# Tuning a minibinder against a Leptospirillum DsrE family protein

A histidine on a strand, with two tyrosines for company, marks this site on a DsrE family protein from Leptospirillum. Aliphatic helix residues and several lysines complete the surface offered to a 67-residue minibinder.

Target sequence: MACTTFSCGRAEHEPKKLVPRVLFMKTGILLSTHPEKGDARLVRSLVEEALKREDKVYLYLLDDATLYLRESWPNDLVDRGVHVYSCAYGAQNRKIYDSGKTTFCGLVVLTQLMEGCDRFVSFN

Starting binder: DEEDFIQKMLSKEYSPEESIEILEKMAKEDKEFREELGDYVEEYKEAVKNGDFYEGEKILADIALDL

Predicted structure:
């Protein structure tokens, strides 16, 4: 992995991964709690800090957090360049059929985020 | 842009065949990424051929993380 404080030479090895055009840190966030628990405020603050660092930011909405798809802020995050994923199954069970600007997907995406992000934080 | 295409593939807005066409085009248009993306594209095509849609989704997610 390249150092976090400067760009390292990617030409040194032949990884299976794509060589990124700009080296940046990846911050992943899992939000799975019901909106009544109020974790969205903390998540949005964490996203703001990560965006200030110029991280690539990934947010996965799981279980009761798919109810946040009824609110505008997940779409606002997508407009700001955050990659927002929503559990299709969780949303469907809660009668939410419109992902807005977020991406409906399965749990495989979550597992890959957990494996591939440099920082991963969950709200359970 | 490239990330937008991958997100639409993950959300099933494209058929697997459409996704392959788009991935192959992306791999041809960027010489710096061609070899690495080409490897992902070939793995994705094999997963689709075998009907291994779990593996296919895994590969698309890996591409999205690497872009």
């Amino acid at each position: 992995m390249a150092c976090t404080t400067f760009s390292c030479g990617r030409a040194e090895h032949e990884p299976k991964k794509l060589v990124p055009r700009v080296l940046f840190m990846k911050t992943g966030i899992l939000l799975s709690t019901h909106p009544e628990k109020g974790d969205a405020r903390l998540v949005r603050s964490l996203v703001e800090e990560a965006l200030k660092r110029e991280d690539k930011v990934y947010l996965y909405l799981l279980d009761d957090a798919t109810l946040y798809l009824r609110e505008s802020w997940p779409n606002d995050l997508v407009d700001r360049g955050v990659h927002v994923y929503s559990c299709a199954y969780g949303a469907q069970n809660r009668k939410i059929y419109d992902s807005g600007k977020t991406t409906f997907c399965g749990l495989v995406v979550l597992t890959q985020l957990m494996e591939g992000c440099d920082r991963f934080v969950s709200f359970n | 842009d490239e990330e937008d295409f991958i997100q639409k593939m993950l959300s099933k807005e494209y058929s697997p065949e459409e996704s392959i066409e788009i991935l192959e085009k992306m791999a041809k248009e960027d010489k710096e990424f061609r070899e690495e993306l080409g490897d992902y594209v070939e793995e994705y095509k094999e997963a689709v051929k075998n009907g291994d849609f779990y593996e296919g989704e895994k590969i698309l997610a890996d591409i999205a993380l690497d872009l």

Every structure and every effect on binding here was computed, not measured.

At the start, the binder's fourth helix lay against the target's Tyr58, Val108, Val109, Gln112 and Leu113. Near the binder's N-terminus, Glu3 touched target His83 and Gln7 hydrogen-bonded to target Thr103.

## Round 1: D4Y

With D4Y, the binder's predicted hold on the target tightened. Neither side chain made a steady contact from this loop position, so the contacts don't explain the gain. The pose shifted, and binder Glu3 left target His83. This variant became the current lead.

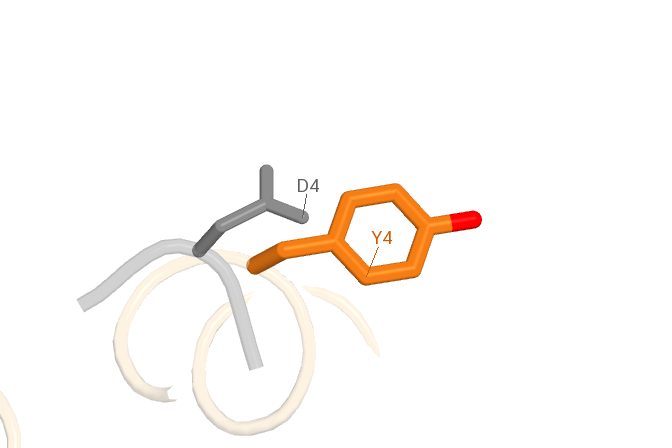
D4Y, with no target residue near enough to draw; close-ups show old side chains in gray, new ones in orange and target residues in blue. Each close-up shows one of several predicted models, with close polar atoms joined by dashes; the description keeps to bonds found in a majority of the models.

## Round 2: E32D and E57G

Swapping in E32D and E57G gave a far weaker predicted binder, with no reliable pose. Binder Glu32 had no steady contact, whereas Glu57 had rested on target Val108. Glycine removes that packing and tends to destabilize helices, making E57G the likelier, though unproven, cause. Both were dropped.

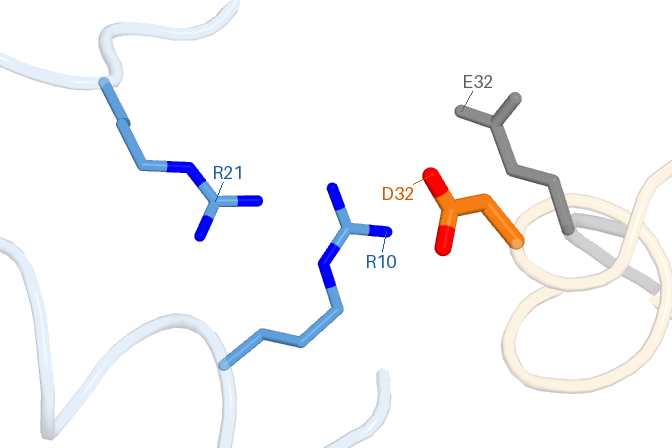
E32D with target Arg10 and Arg21.

## Round 3: E35W

E35W left the predicted affinity about where it was. This third-helix position found no lasting partner as glutamate or tryptophan, although binder Glu3 regained target His83. The current lead stayed.

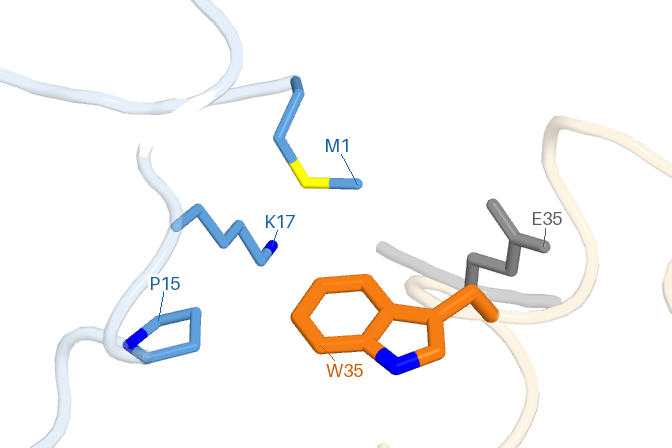
E35W with target Met1, Pro15 and Lys17.

## Round 4: E36N

Taking on E36N produced essentially no change in modelled binding. Neither residue engaged the target steadily, suggesting the charge mattered little. Binder Glu3 again returned to target His83, and the edit was not kept.

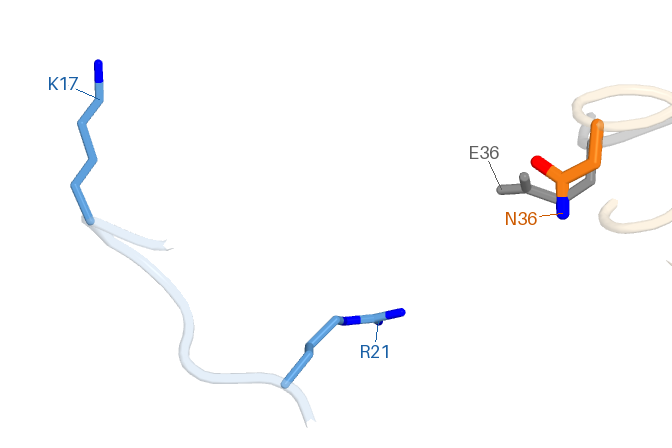
E36N with target Lys17 and Arg21.

## Round 5: Q7D, L10I and E43L

For Q7D, L10I and E43L together, the computed interface was better than the current lead's. In a shifted pose, binder position 7 traded its hydrogen bond to target Thr103 for bonds to His83 and Tyr85, both suitable donors for a carboxylate. Binder position 10 moved from target Val109 to Thr103, while position 43 still lacked a steady contact.

Binder Glu3 also gained a salt bridge to target Lys56, and binder Glu57 bonded to the target's Gly106 backbone. No single edit could be credited, and all three were carried forward.

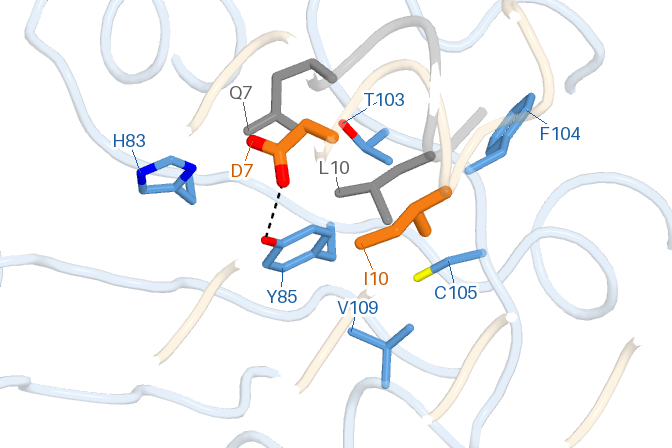
L10I and Q7D with target His83, Tyr85, Thr103, Phe104, Cys105 and Val109.

## Round 6: Y4I and K58F

With Y4I and K58F, the predicted grip loosened sharply. Binder position 4 remained free of steady contacts, and Phe58 touched target Val108 and Gln112 just as lysine had. However, binder Tyr54 lost target Val108, and binder Leu65 lost target Gly116. The rigid ring may have disturbed the helix's seating, or losing Tyr4 may have undone the earlier gain. Neither edit was kept.

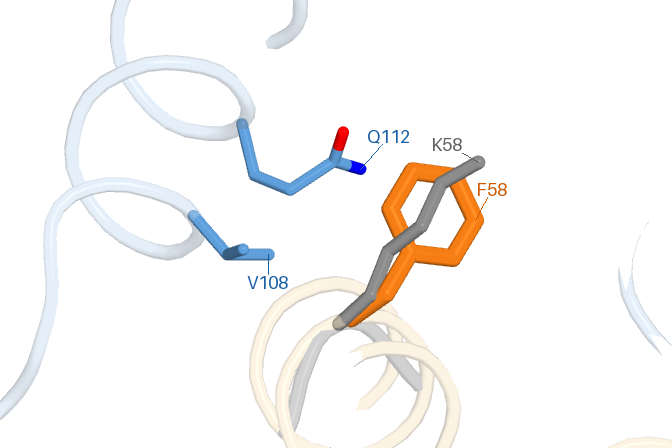
K58F with target Val108 and Gln112, the old binder overlaid on the new pose.

## Round 7: D7K and A64S

Swapping in D7K and A64S left a much weaker binder in the prediction. Binder Lys7 kept a hydrogen bond to target His83 but lost Tyr85, which bonded instead to binder Ser64. A long, positive side chain plausibly fits worse than a short acceptor here, though the serine may share the blame. The current lead stood.

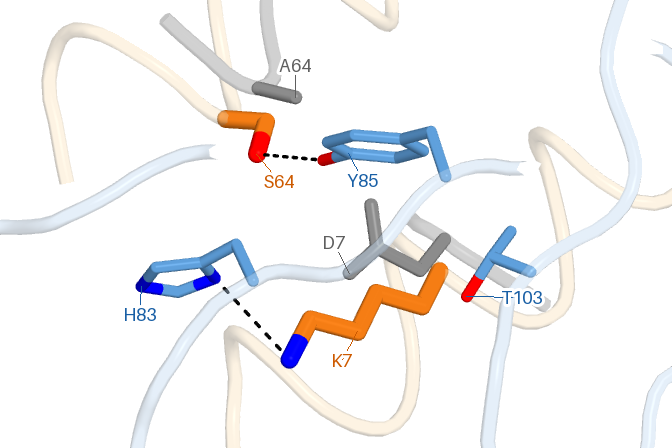
D7K and A64S with target His83, Tyr85 and Thr103.

## Round 8: E3P and A27L

E3P with A27L raised the predicted affinity. Binder position 3 gave up its polar links to target Lys56 and His83, and the proline settled against Val78, a natural nonpolar partner. As the pose shifted, binder Asp7 added packing with target His83 and Thr103, and binder Ile10 with target Tyr85. Position 27, in the second helix, made no steady contact either way, but an indirect role remained possible. Both edits joined the current lead.

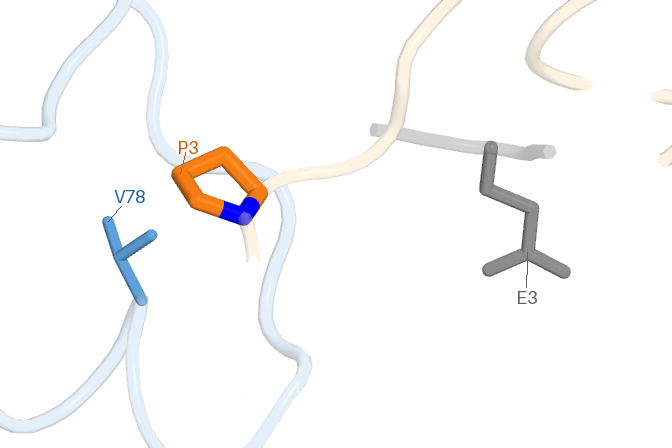
E3P with target Val78, the old binder overlaid on the new pose.

## Round 9: E36R and A64L

Taking on E36R and A64L brought a loss of predicted binding. Binder Arg36 reached target Arg21, putting like charges close together. Binder Ala64 had bonded to target Tyr58 through its backbone; leucine instead pressed against Tyr58 and Tyr85. Binder Tyr4 gained contacts around target Val78, but binder Ile10 lost target Tyr85 and the salt bridge from binder Asp66 to target Lys26 broke. Crowding was one possible reason, and the pair was dropped.

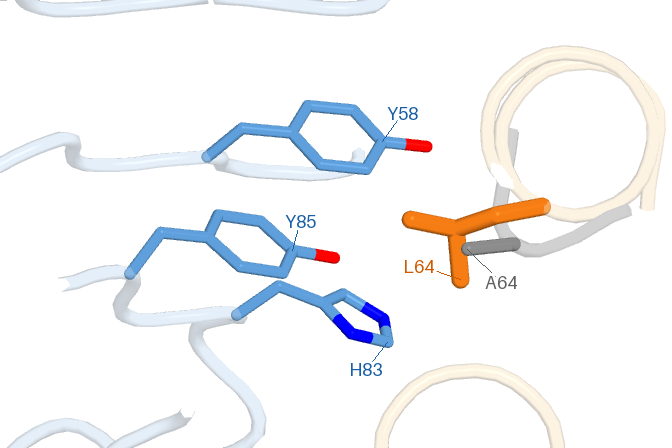
A64L with target Tyr58, His83 and Tyr85.

## Round 10: L37M and A64L

For L37M plus A64L, the computed interface was far worse, and no dependable pose emerged. Binder Leu37 had no steady target contact, so methionine may have upset the binder's own packing, perhaps compounding the extra bulk at position 64 beside target Tyr58. Neither was retained.

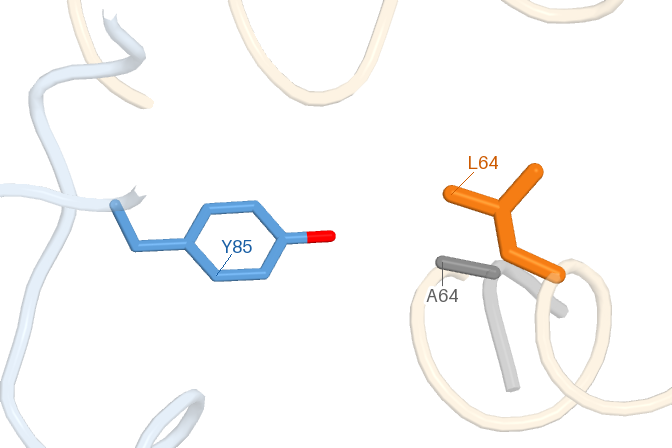
A64L with target Tyr85, the variant overlaid on the earlier design's pose.

## Round 11: E36R

With E36R alone, the predicted hold was about the same. Binder Arg36 again lay against target Arg21, where packing may have offset repulsion. This edit was therefore not enough by itself to explain round 9. The current lead stayed.

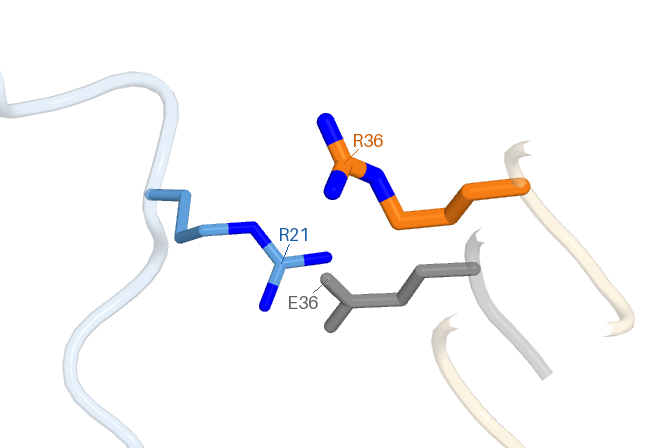
E36R with target Arg21.

## Round 12: F5L and A64L

Swapping in F5L and A64L left the variant predicted to bind much like the current lead. Binder position 5 had no steady contact before or after. Binder Leu64 again replaced a backbone hydrogen bond to target Tyr58 with packing. Binder Tyr4 gained target Val78, while binder Asp7, Ile10 and Leu65 each lost a contact. Leucine at 64 thus seemed tolerable in some combinations, though never part of an improvement. Neither edit was kept.

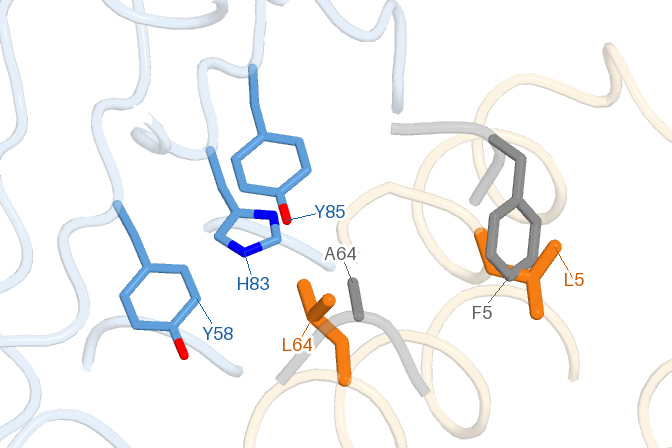
A64L and F5L with target Tyr58, His83 and Tyr85.

## Round 13: K12G and I59V

K12G with I59V neither raised nor lowered the predicted affinity appreciably. These binder positions, in a loop and the fourth helix respectively, had no steady target contacts, which may be why trimming them was tolerated. The current lead remained.

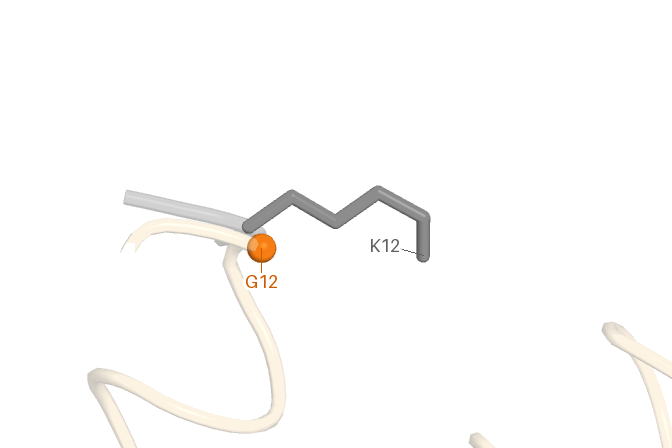
K12G, with no target residue near enough to draw.

## Round 14: D1S and E36R

Taking on D1S and E36R improved the modelled binding. Binder Asp1 had only grazed target Asp79, whereas Ser1 formed a backbone hydrogen bond to it, possibly because an acid no longer faced an acid. Binder Arg36 met target Arg21 as before. Since E36R alone had been neutral, the gain pointed to D1S, by itself or in combination. Both were carried forward.

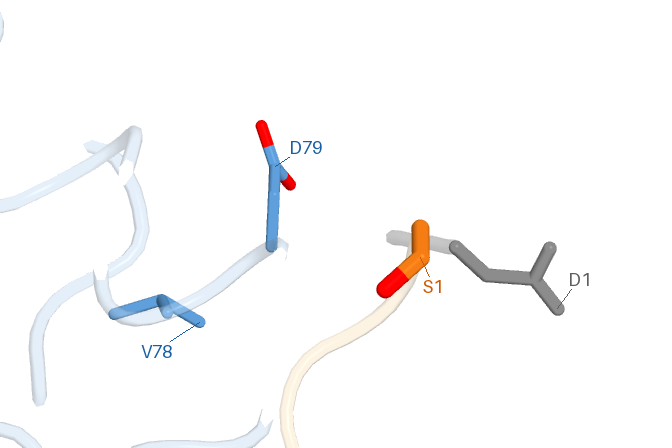
D1S with target Val78 and Asp79.

## Round 15: D7H and D52E

For D7H and D52E, the computed interface fell far below the current lead's. Binder His7 preserved aspartate's packing and its bond to target His83 but, like lysine earlier, lost the bond to Tyr85. The pose shifted, and binder Ser1, Pro3 and Tyr4 lost contacts with target Asp79, Val78 and Gly81, respectively. Position 52 had no steady contact, making D7H the stronger suspect. Both were dropped.

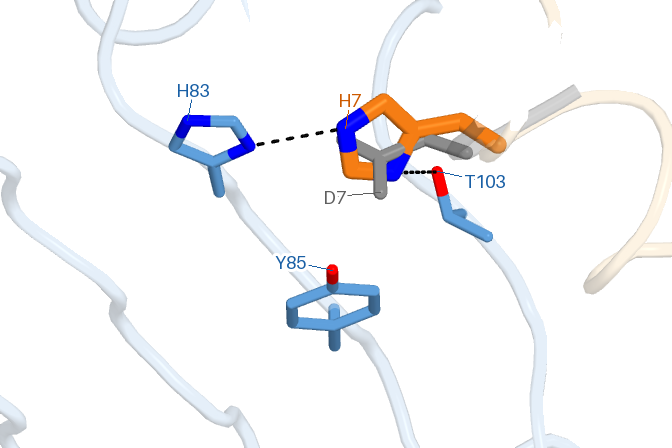
D7H with target His83, Tyr85 and Thr103.

## Round 16: P3K and N50S

With P3K and N50S, the predicted hold loosened greatly. Binder Pro3 had nestled against target Val78 and Lys101; lysine touched His83 instead. In the altered pose, binder Ser1 and Tyr4 lost target Asp79 and Gly81. Position 50 had no steady contact either way, so the likelier explanation was that proline had helped organize the N-terminus. Neither edit was kept.

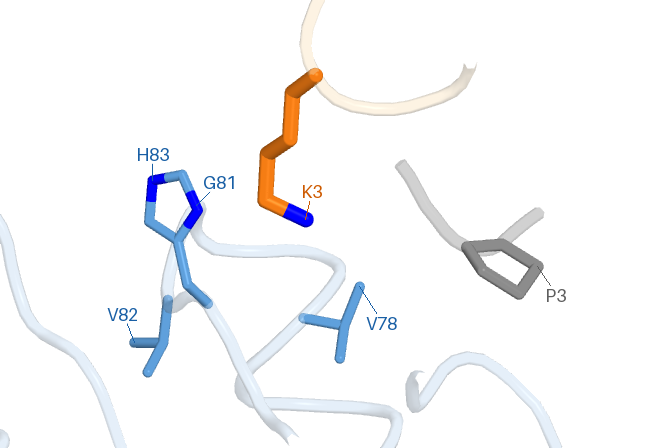
P3K with target Val78, Gly81, Val82 and His83, the old binder overlaid on the new pose.

## Round 17: D62G and D66P

Swapping in D62G and D66P gave a far weaker predicted binder that could not be placed reliably. Binder Asp62 had hydrogen-bonded to target Gln112, and binder Asp66 had formed salt bridges with target Lys17 and Lys26. The edits removed both carboxylates and put two poor helix formers in the fourth helix, so either could have been responsible. Both were dropped.

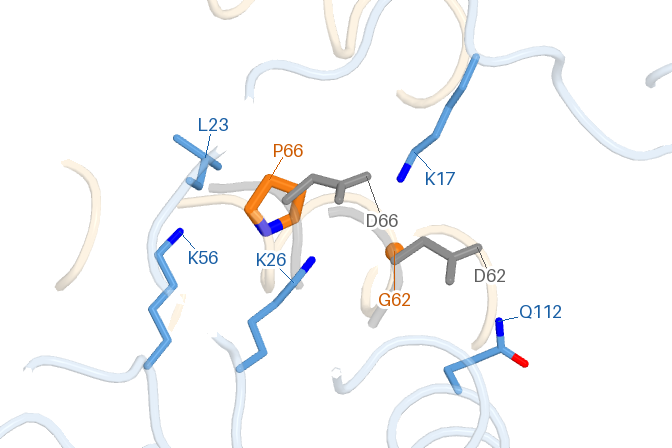
D66P and D62G with target Lys17, Leu23, Lys26, Lys56 and Gln112, the variant overlaid on the earlier design's pose.

## What this target wants from a binder

The best design came from round 14, carrying D1S, E3P, D4Y, Q7D, L10I, A27L, E36R and E43L. Its predicted binding was far better than the starting binder's, with a confidently modelled interface.

Final binder: SEPYFIDKMISKEYSPEESIEILEKMLKEDKEFRERLGDYVELYKEAVKNGDFYEGEKILADIALDL

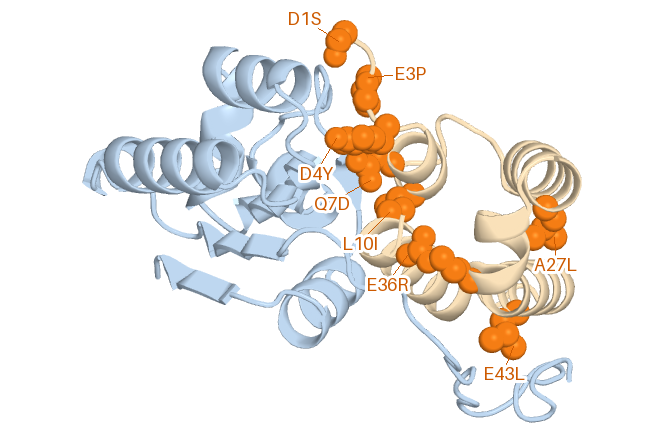
The final complex, with the target pale blue, the binder pale orange and side chains that differ from the start as orange spheres.

At the binder's N-terminal end, the predictions favor a small neutral residue at 1 beside target Asp79, proline at 3 against target Val78, and tyrosine at 4, which ultimately lay against target Gly81 and His83. They favor aspartate at 7, bonding to target His83 and Tyr85, and a branched nonpolar residue at 10 against target Tyr85 and Thr103.

In the fourth helix, they favor keeping binder Tyr54, Glu57, Lys58, Ala61 and Leu65 along the patch formed by target Val108, Val109, Gln112 and Leu113. Binder position 64 can stay small, with acids at 62 for target Gln112 and at 66 for target Lys17 and Lys26.

The changes to avoid are glycine or proline at this helix's contact positions, lysine at 3, lysine or histidine at 7, and phenylalanine at 58. Each appeared only alongside another edit, so these cautions remain inferences from the predictions.